# Shaping a minibinder for an RNA 2',3'-cyclic phosphodiesterase

Our target is an RNA 2',3'-cyclic phosphodiesterase from Uliginosibacterium. The site we are looking at consists mostly of loops and strands, with charged and aromatic side chains close together.

Here is the target: MVILVVARVLPRRRWRCWRAVQAEFTRTFFALWPPPEVAARLHALGKNKEGLPLRAGDLHLTLAFMGDVDAEEFECLRQIAASLSLPRASLRIRSLKYWPHNQILWAAPEIWPPELADFVTDLHAALTDAGFKLDVRDFVPHVTLLRKASTDLSLEVVEPVEWPLEGWSLAASAKSDGLRYRRLAEWAVA

And here is our starting binder, 66 residues long: MRSFAENLLIFIDENPDDTRLQRMRRRVLAAIANGGDDPDDVSEFLDDLEFYGVSEEDQERILSAR

Here is the predicted structure of the unmutated complex.
């Protein structure tokens, strides 16, 4: 790492421009991760759409984005997740939607189950109680299918994809051989 | 003319109390060392800023100062 700010530290005091601990895990997030057969069906929904498709192995539904964290914070995240129990639930993906401002084509669940809403509320509360900063703006559950998408679509109804939940993960950016994310810790459904 | 990553570093310095932005610093400095305008880096940084709740106006300011 290049520490240009350290070169500006005044001699009388070993002042550093910031006190942030260096991150060892980049772009860390909690997510629901579809099993391979569900991922393949979700991926197929984006077929013949203009844009850059995510690979089936990278498809996910983010529950909380934690960003760049150090090893101590990562372990804290693991411990928080271990104290929570993902409820038995199933998602039904029924529609495709498009966000023009970031050019994302995404798949939307028809109904967000109340037990999942409670789980996400509990997760967010546990994270903020532990001192993690979260943007608690409106949570919009979504599965990104294509980036840099080009379409006049506002809503498209599709044949449903049933996604019975099997677990959730703590993942991070770790690009290797065509995939963008690596699941670093996983927890099974209750 | 500054790169996207150099503009992002300035934005990070403008927000010293946001620990999530400060944690990006190492990656931003690495991106500057690689020219600062790599499209994949830019795309990922914009995603991070979106998740952190950085306004569309601020995102455009970082982009347009290039």

Every structure and outcome you will meet is a computer prediction, and none has been measured at the bench. Substitutions are always in the binder, and each round is built on the running best and compared with it.

## Round 1: Positions 18, 20, 52 and 53

We begin with Asp18Glu/Arg20Ser/Tyr52Arg/Gly53Gln, and predicted affinity is much lower. Originally, binder Asp18 and Arg20 meet target Lys133, Tyr52 lies against target Phe65 and Gly67, and the Gly53 backbone hydrogen-bonds to target Asp135. The variant cannot be placed reliably, so we cannot single out a cause. The starting design remains the running best.

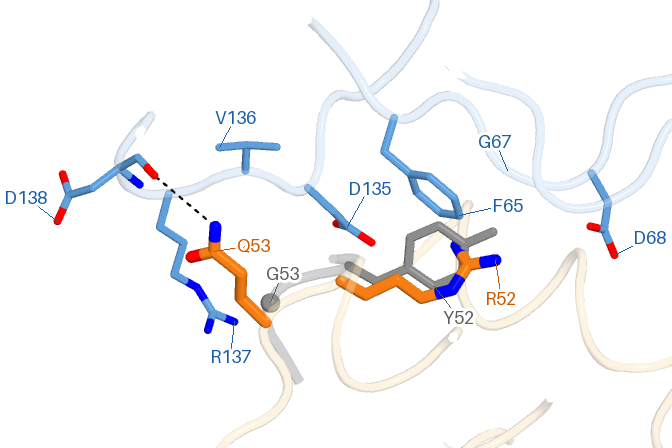
Tyr52Arg and Gly53Gln near target Phe65, Gly67 and Asp135, with old side chains gray, new ones orange and target residues blue. Dashes in these pictures mark polar contacts in a single prediction; the text goes by what most predictions agree on, which may be fewer bonds.

## Round 2: Positions 47 and 52

With Asp47Glu/Tyr52Phe, predicted affinity is much higher. In helix 3, the longer Glu47 keeps the salt bridge to target Arg27 and also reaches target Arg147. Phe52 still rests on target Phe65 and Gly67, apparently needing no hydroxyl there. Either change could be responsible, and both enter the running best.

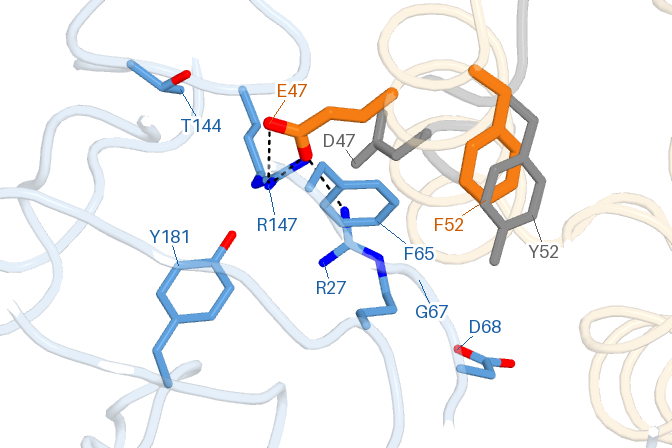
Asp47Glu and Tyr52Phe with target Arg27, Arg147, Phe65 and Gly67.

## Round 3: Position 43

Ser43Arg makes the design far less likely to bind, by the model. The small serine in helix 3 hydrogen-bonds to target Arg147, while the arginine variant has no dependable placement. A long positive side chain probably crowds and repels that partner. We keep serine.

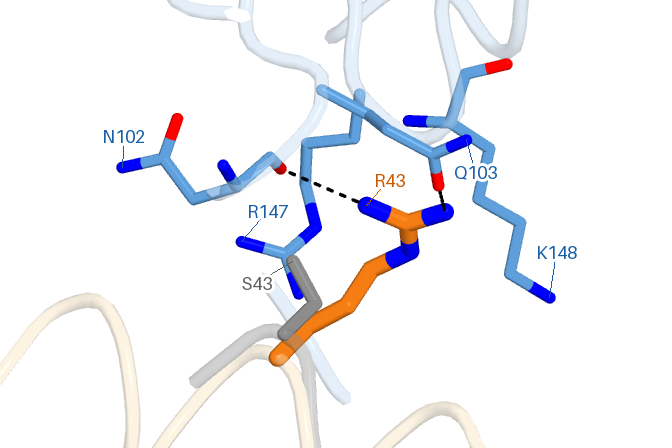
Ser43Arg near target Arg147 and Lys148.

## Round 4: Positions 23 and 52

The predicted effect of Arg23Leu/Phe52Met is strongly negative. In helix 2, binder Arg23 leans on target Asp68 and forms a salt bridge with target Glu73; leucine only grazes Asp68. Met52 keeps target Phe65 but loses Gly67. Both losses may matter, and neither substitution stays.

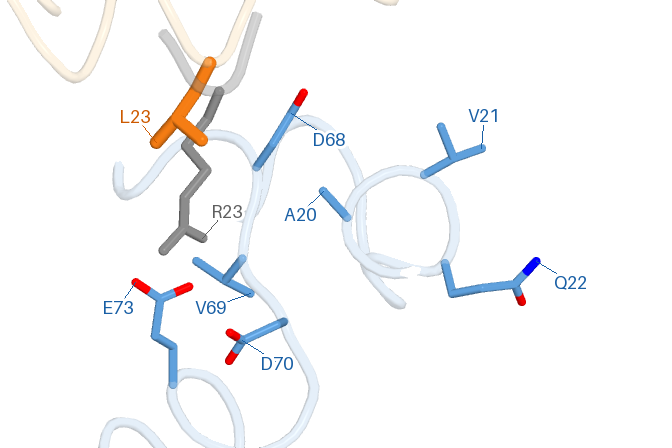
Arg23Leu beside target Asp68 and Glu73.

## Round 5: Positions 20, 39, 47 and 52

For Arg20Leu/Pro39Glu/Glu47Ser/Phe52Ala, predicted affinity is lower. Binder position 20 trades target Lys133 for Phe65, and position 39 still touches target Lys148. Ser47 gives up the salt bridges to target Arg27 and Arg147, while Ala52 leaves target Phe65 and Gly67. Those shortened side chains plausibly explain the drop, and the running best stands.

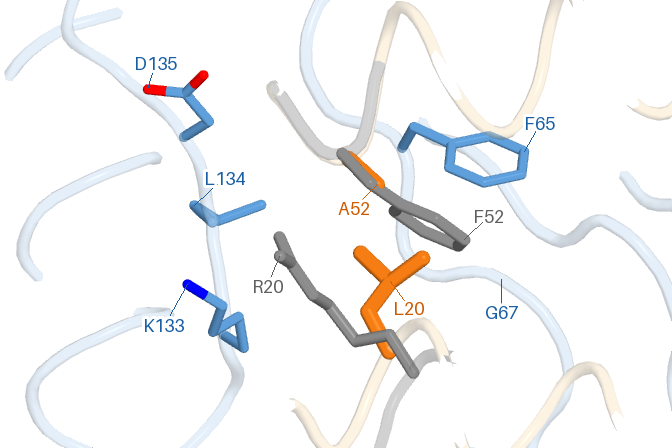
Arg20Leu and Phe52Ala near target Phe65, Gly67 and Lys133.

## Round 6: Position 50

Glu50Gln has a positive predicted effect. Both side chains hydrogen-bond from helix 3 to target His101, so the contacts do not explain the gain. Perhaps a neutral amide is cheaper to shield from water than a charged carboxylate. Gln50 joins the running best.

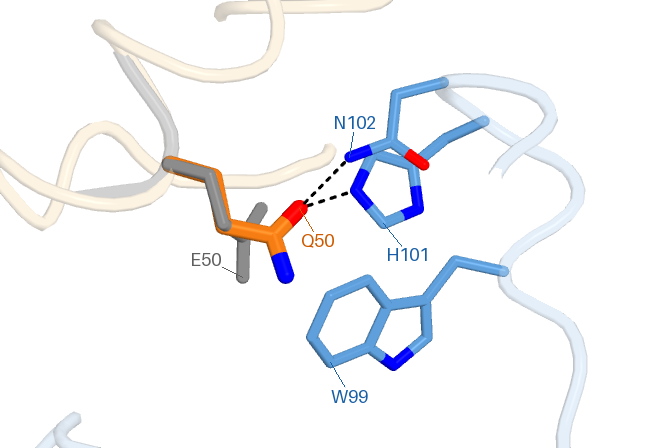
Glu50Gln beside target Trp99, His101 and Asn102.

## Round 7: Positions 26, 40, 44 and 48

After Arg26His/Asp40Arg/Glu44Asp/Asp48Ser, predicted affinity is far lower. Position 26 has no lasting contact either way. Binder Asp40 pairs with target Lys175 and Arg180, whereas Arg40 brings a like charge to Arg180. Asp44 gains a salt bridge to target Arg27 but loses Lys175, and Ser48 loses target Arg27. The binder's own Arg27 sheds contacts too. A poorer charge match is a likely cause, and we discard the set.

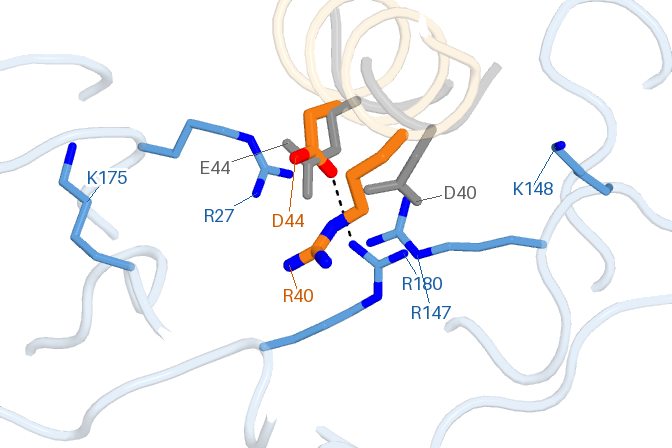
Asp40Arg and Glu44Asp among target Arg27, Lys175 and Arg180.

## Round 8: Positions 43 and 50

With Ser43Glu/Gln50Arg, the model finds binding much less likely. Glu43 turns the hydrogen bond with target Arg147 into a salt bridge, but Arg50 loses target His101 and only brushes Asn102. Binder Asp40 also lets go of target Lys175. An attractive new charge pair does not guarantee a better interface, and we keep neither change.

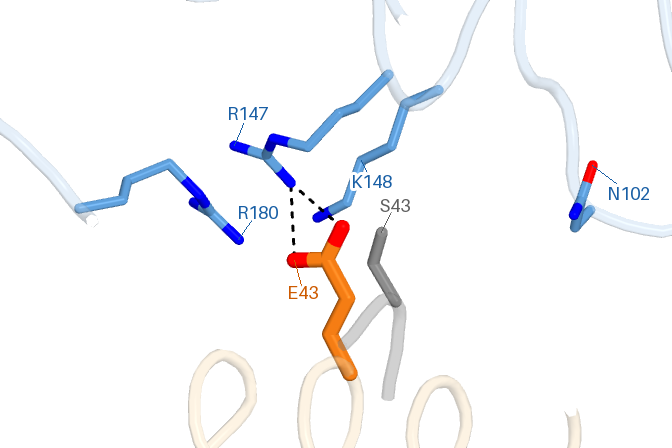
Ser43Glu near target Arg147, Lys148 and Arg180.

## Round 9: Positions 20, 26, 48 and 52

Arg20Val/Arg26Met/Asp48Val/Phe52Ala lowers predicted affinity sharply. The binder shifts, with Val20 leaving target Lys133 for Phe65 and Met66, and position 26 still unengaged. Val48 touches target Arg27 but cannot form its salt bridge, and Ala52 scarcely reaches target Phe65. New contacts elsewhere seem not to compensate, so the running best is unchanged.

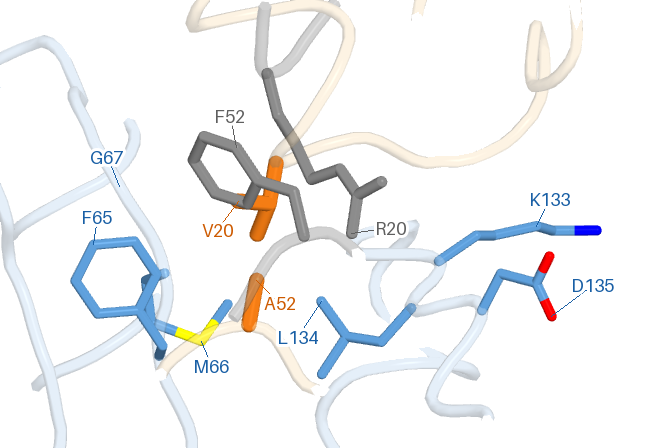
Arg20Val and Phe52Ala around target Phe65, Met66 and Lys133.

## Round 10: Positions 23 and 43

The predicted effect of Arg23Asn/Ser43Trp is negative. Asn23 hydrogen-bonds to the backbone of target Asp68 but loses the salt bridge to Glu73. Trp43 spreads over target Ile104, Arg147 and Arg180, while binder Glu47 loses its pairing with Arg147. The added surface may not repay the lost charge pairs, and we drop both substitutions.

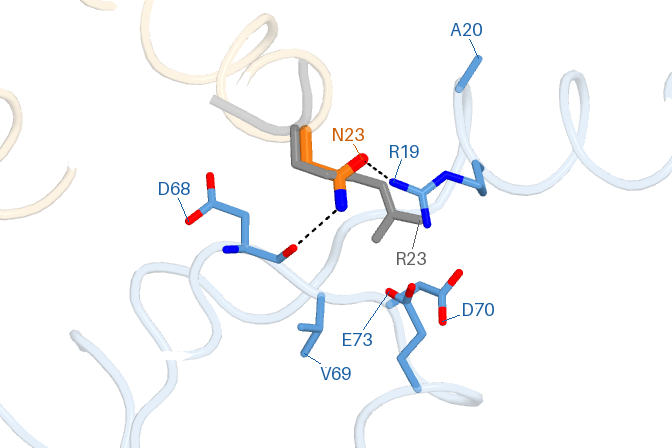
Arg23Asn near target Asp68 and Glu73.

## Round 11: Position 63

Leu63Arg leaves predicted affinity about the same. From helix 4, leucine just skims target His101; arginine extends to target Pro100 and Gln103 as well, but equally lightly. Such glancing contacts probably add little, and the running best retains leucine.

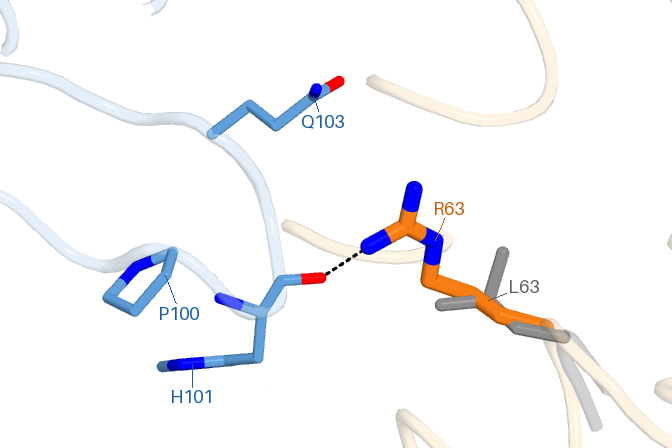
Leu63Arg near target Pro100, His101 and Gln103.

## Round 12: Positions 20 and 23

Arg20Ala/Arg23Asp is far less likely to bind, according to the model. Alanine removes the side chain that lies along target Lys133, and aspartate puts negative charge where arginine meets target Asp68 and Glu73. Repulsion is plausible, though no trustworthy complex emerges to show it. Both arginines stay.

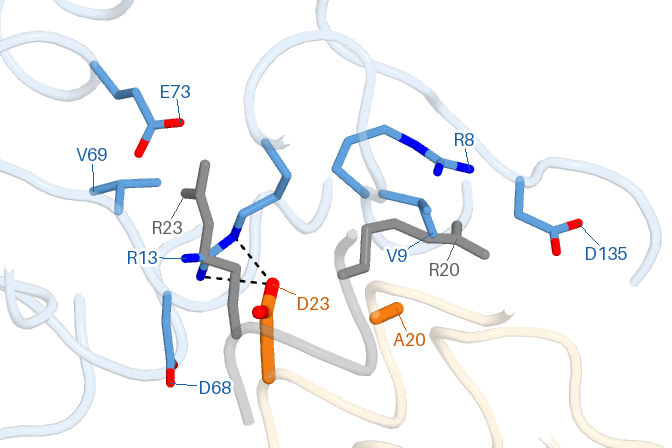
Arg20Ala and Arg23Asp with target Asp68, Glu73 and Asp135.

## Round 13: Positions 20, 40, 44 and 46

With Arg20Glu/Asp40Pro/Glu44Asp/Leu46Glu, predicted affinity is much lower. The original residues meet target Lys133 through position 20, Lys175 and Arg180 through 40 and 44, and Asn102 through 46. Proline removes an acid and could disturb helix 3, but the variant's placement is too uncertain to assign blame. Nothing carries forward.

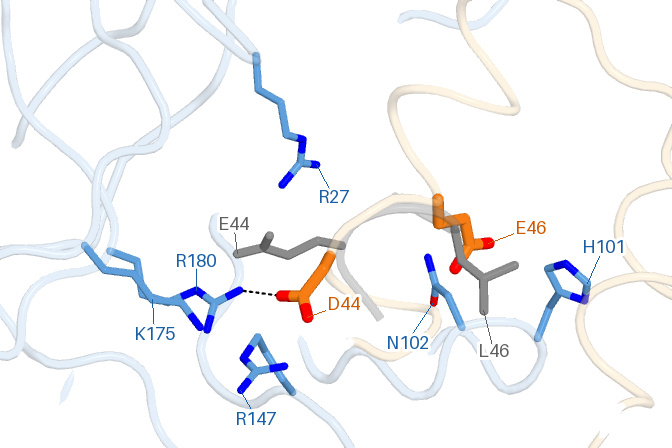
Glu44Asp and Leu46Glu with target Asn102, Lys175 and Arg180.

## Round 14: Position 46

Leu46Lys has a large negative predicted effect. Lysine rests against target Asn102 just as leucine does, so the contacts leave this unexplained. One possibility is that positive charge on helix 3 suits this basic part of the target poorly. We keep leucine.

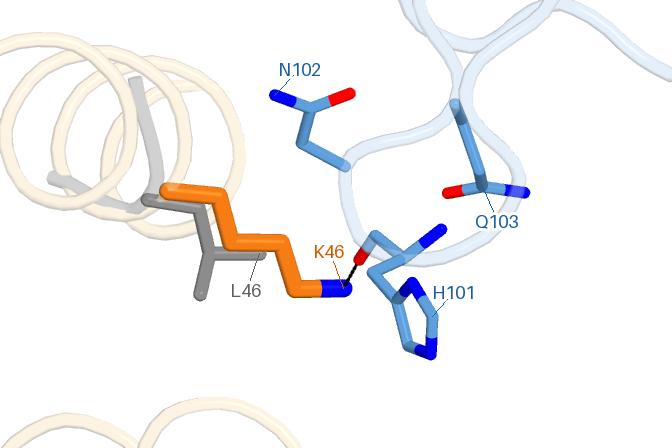
Leu46Lys beside target His101, Asn102 and Gln103.

## Round 15: Positions 23, 40, 44 and 59

For Arg23Phe/Asp40Asn/Glu44Asn/Gln59Tyr, predicted affinity falls a long way. The first three substitutions remove charges that pair with target Glu73, Lys175 and Arg180, while Gln59 only brushes target His101 to begin with. Lost salt bridges are a reasonable guess, although the model settles on no convincing arrangement. The running best holds.

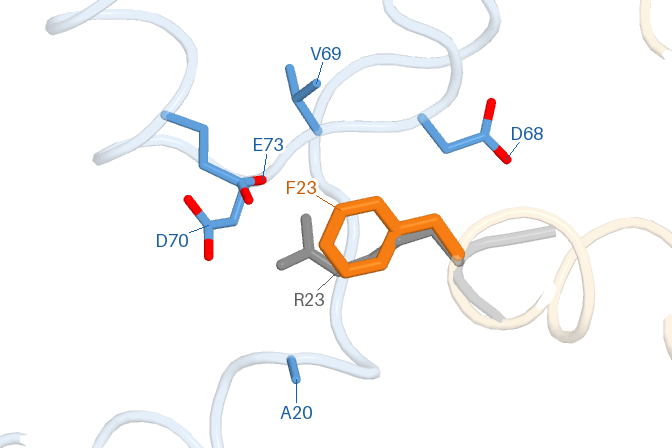
Arg23Phe near target Asp68 and Glu73, with the variant laid onto the earlier design's pose.

## Round 16: Positions 20, 27, 40 and 46

Arg20Asp/Arg27Val/Asp40Glu/Leu46Tyr gives much lower predicted affinity. The binder docks differently, with Asp20 leaving target Lys133 for His43, Pro53 and Arg55. Binder Arg27's salt bridge to target Asp68 is gone, and positions 27, 40 and 46 make no lasting contact. Together these changes seem to undo the original fit, and we leave them behind.

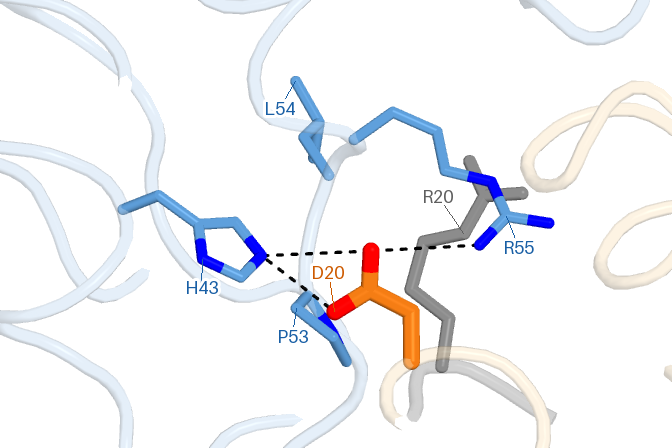
Arg20Asp near target His43, Pro53 and Arg55, with the old binder laid onto the new pose.

## Round 17: Positions 19, 26, 56 and 63

With Thr19Glu/Arg26Ala/Glu56Pro/Leu63Arg, predicted affinity is higher. Positions 19 and 26 make no stable contact before or after, and Pro56 keeps glutamate's contact with target His101. Arg63 now hydrogen-bonds to the His101 backbone and lies against target Gln103.

Elsewhere, binder Arg20 gains a salt bridge to target Asp135, and Arg23 a hydrogen bond to the target Asp68 backbone. Binder Ser43 swaps its hydrogen bond with target Arg147 for simple packing, and Pro39 leaves target Lys148. Since Leu63Arg alone makes little difference, the gain appears to need something from the other substitutions. All four carry forward.

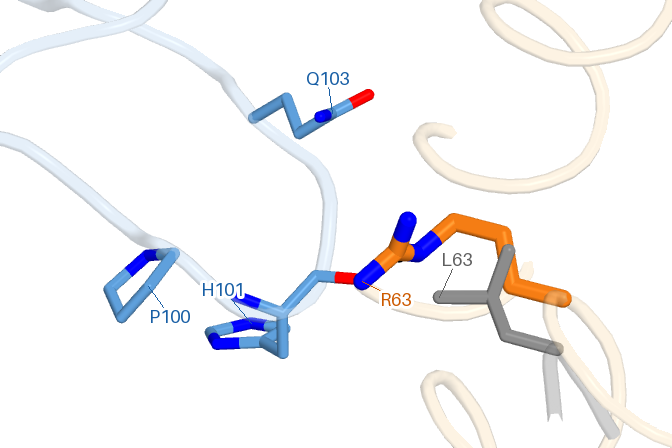
Leu63Arg with target Pro100, His101 and Gln103.

## What this target wants

The design from round 17 is our overall best, with a confidently modelled interface and much higher predicted affinity than the start. It carries Thr19Glu/Arg26Ala/Asp47Glu/Glu50Gln/Tyr52Phe/Glu56Pro/Leu63Arg.

Its sequence is: MRSFAENLLIFIDENPDDERLQRMRARVLAAIANGGDDPDDVSEFLEDLQFFGVSPEDQERIRSAR

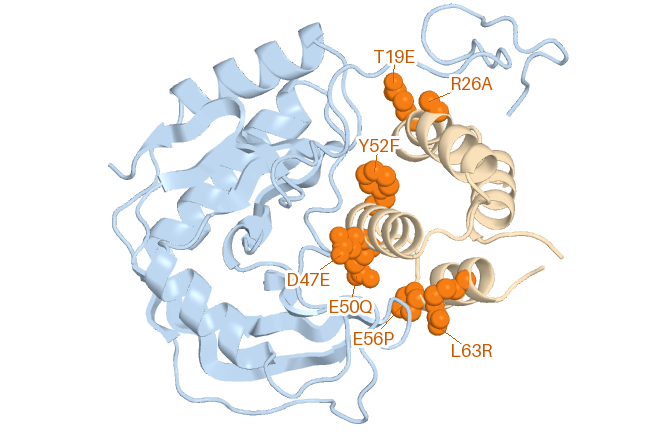
The final complex, with the target pale blue, the binder pale orange and side chains that differ from the start as orange spheres.

The predictions favor charges matched patch by patch. On binder helix 3, acidic Asp40, Glu44, Glu47 and Asp48 face target Arg27, Arg147, Lys175 and Arg180. On helix 2, arginines at 20, 23 and 27 reach target Asp135, Glu73 and Asp68, respectively. Most of these positions change only in combination, so their individual worth is uncertain.

Alongside the charges, the predictions favor aromatic Phe51 and Phe52 over target Phe65, a small serine at 43, hydrophobic leucine at 46 and neutral glutamine at 50. Binder Gln50, Pro56, Gln59 and Arg63 gather around target His101.

By the model, the clearest things to avoid are arginine at binder position 43 and lysine at 46, each very costly alone. Combinations that strip the acids from helix 3, replace those helix 2 arginines or take the ring from position 52 are also predicted to bind more weakly.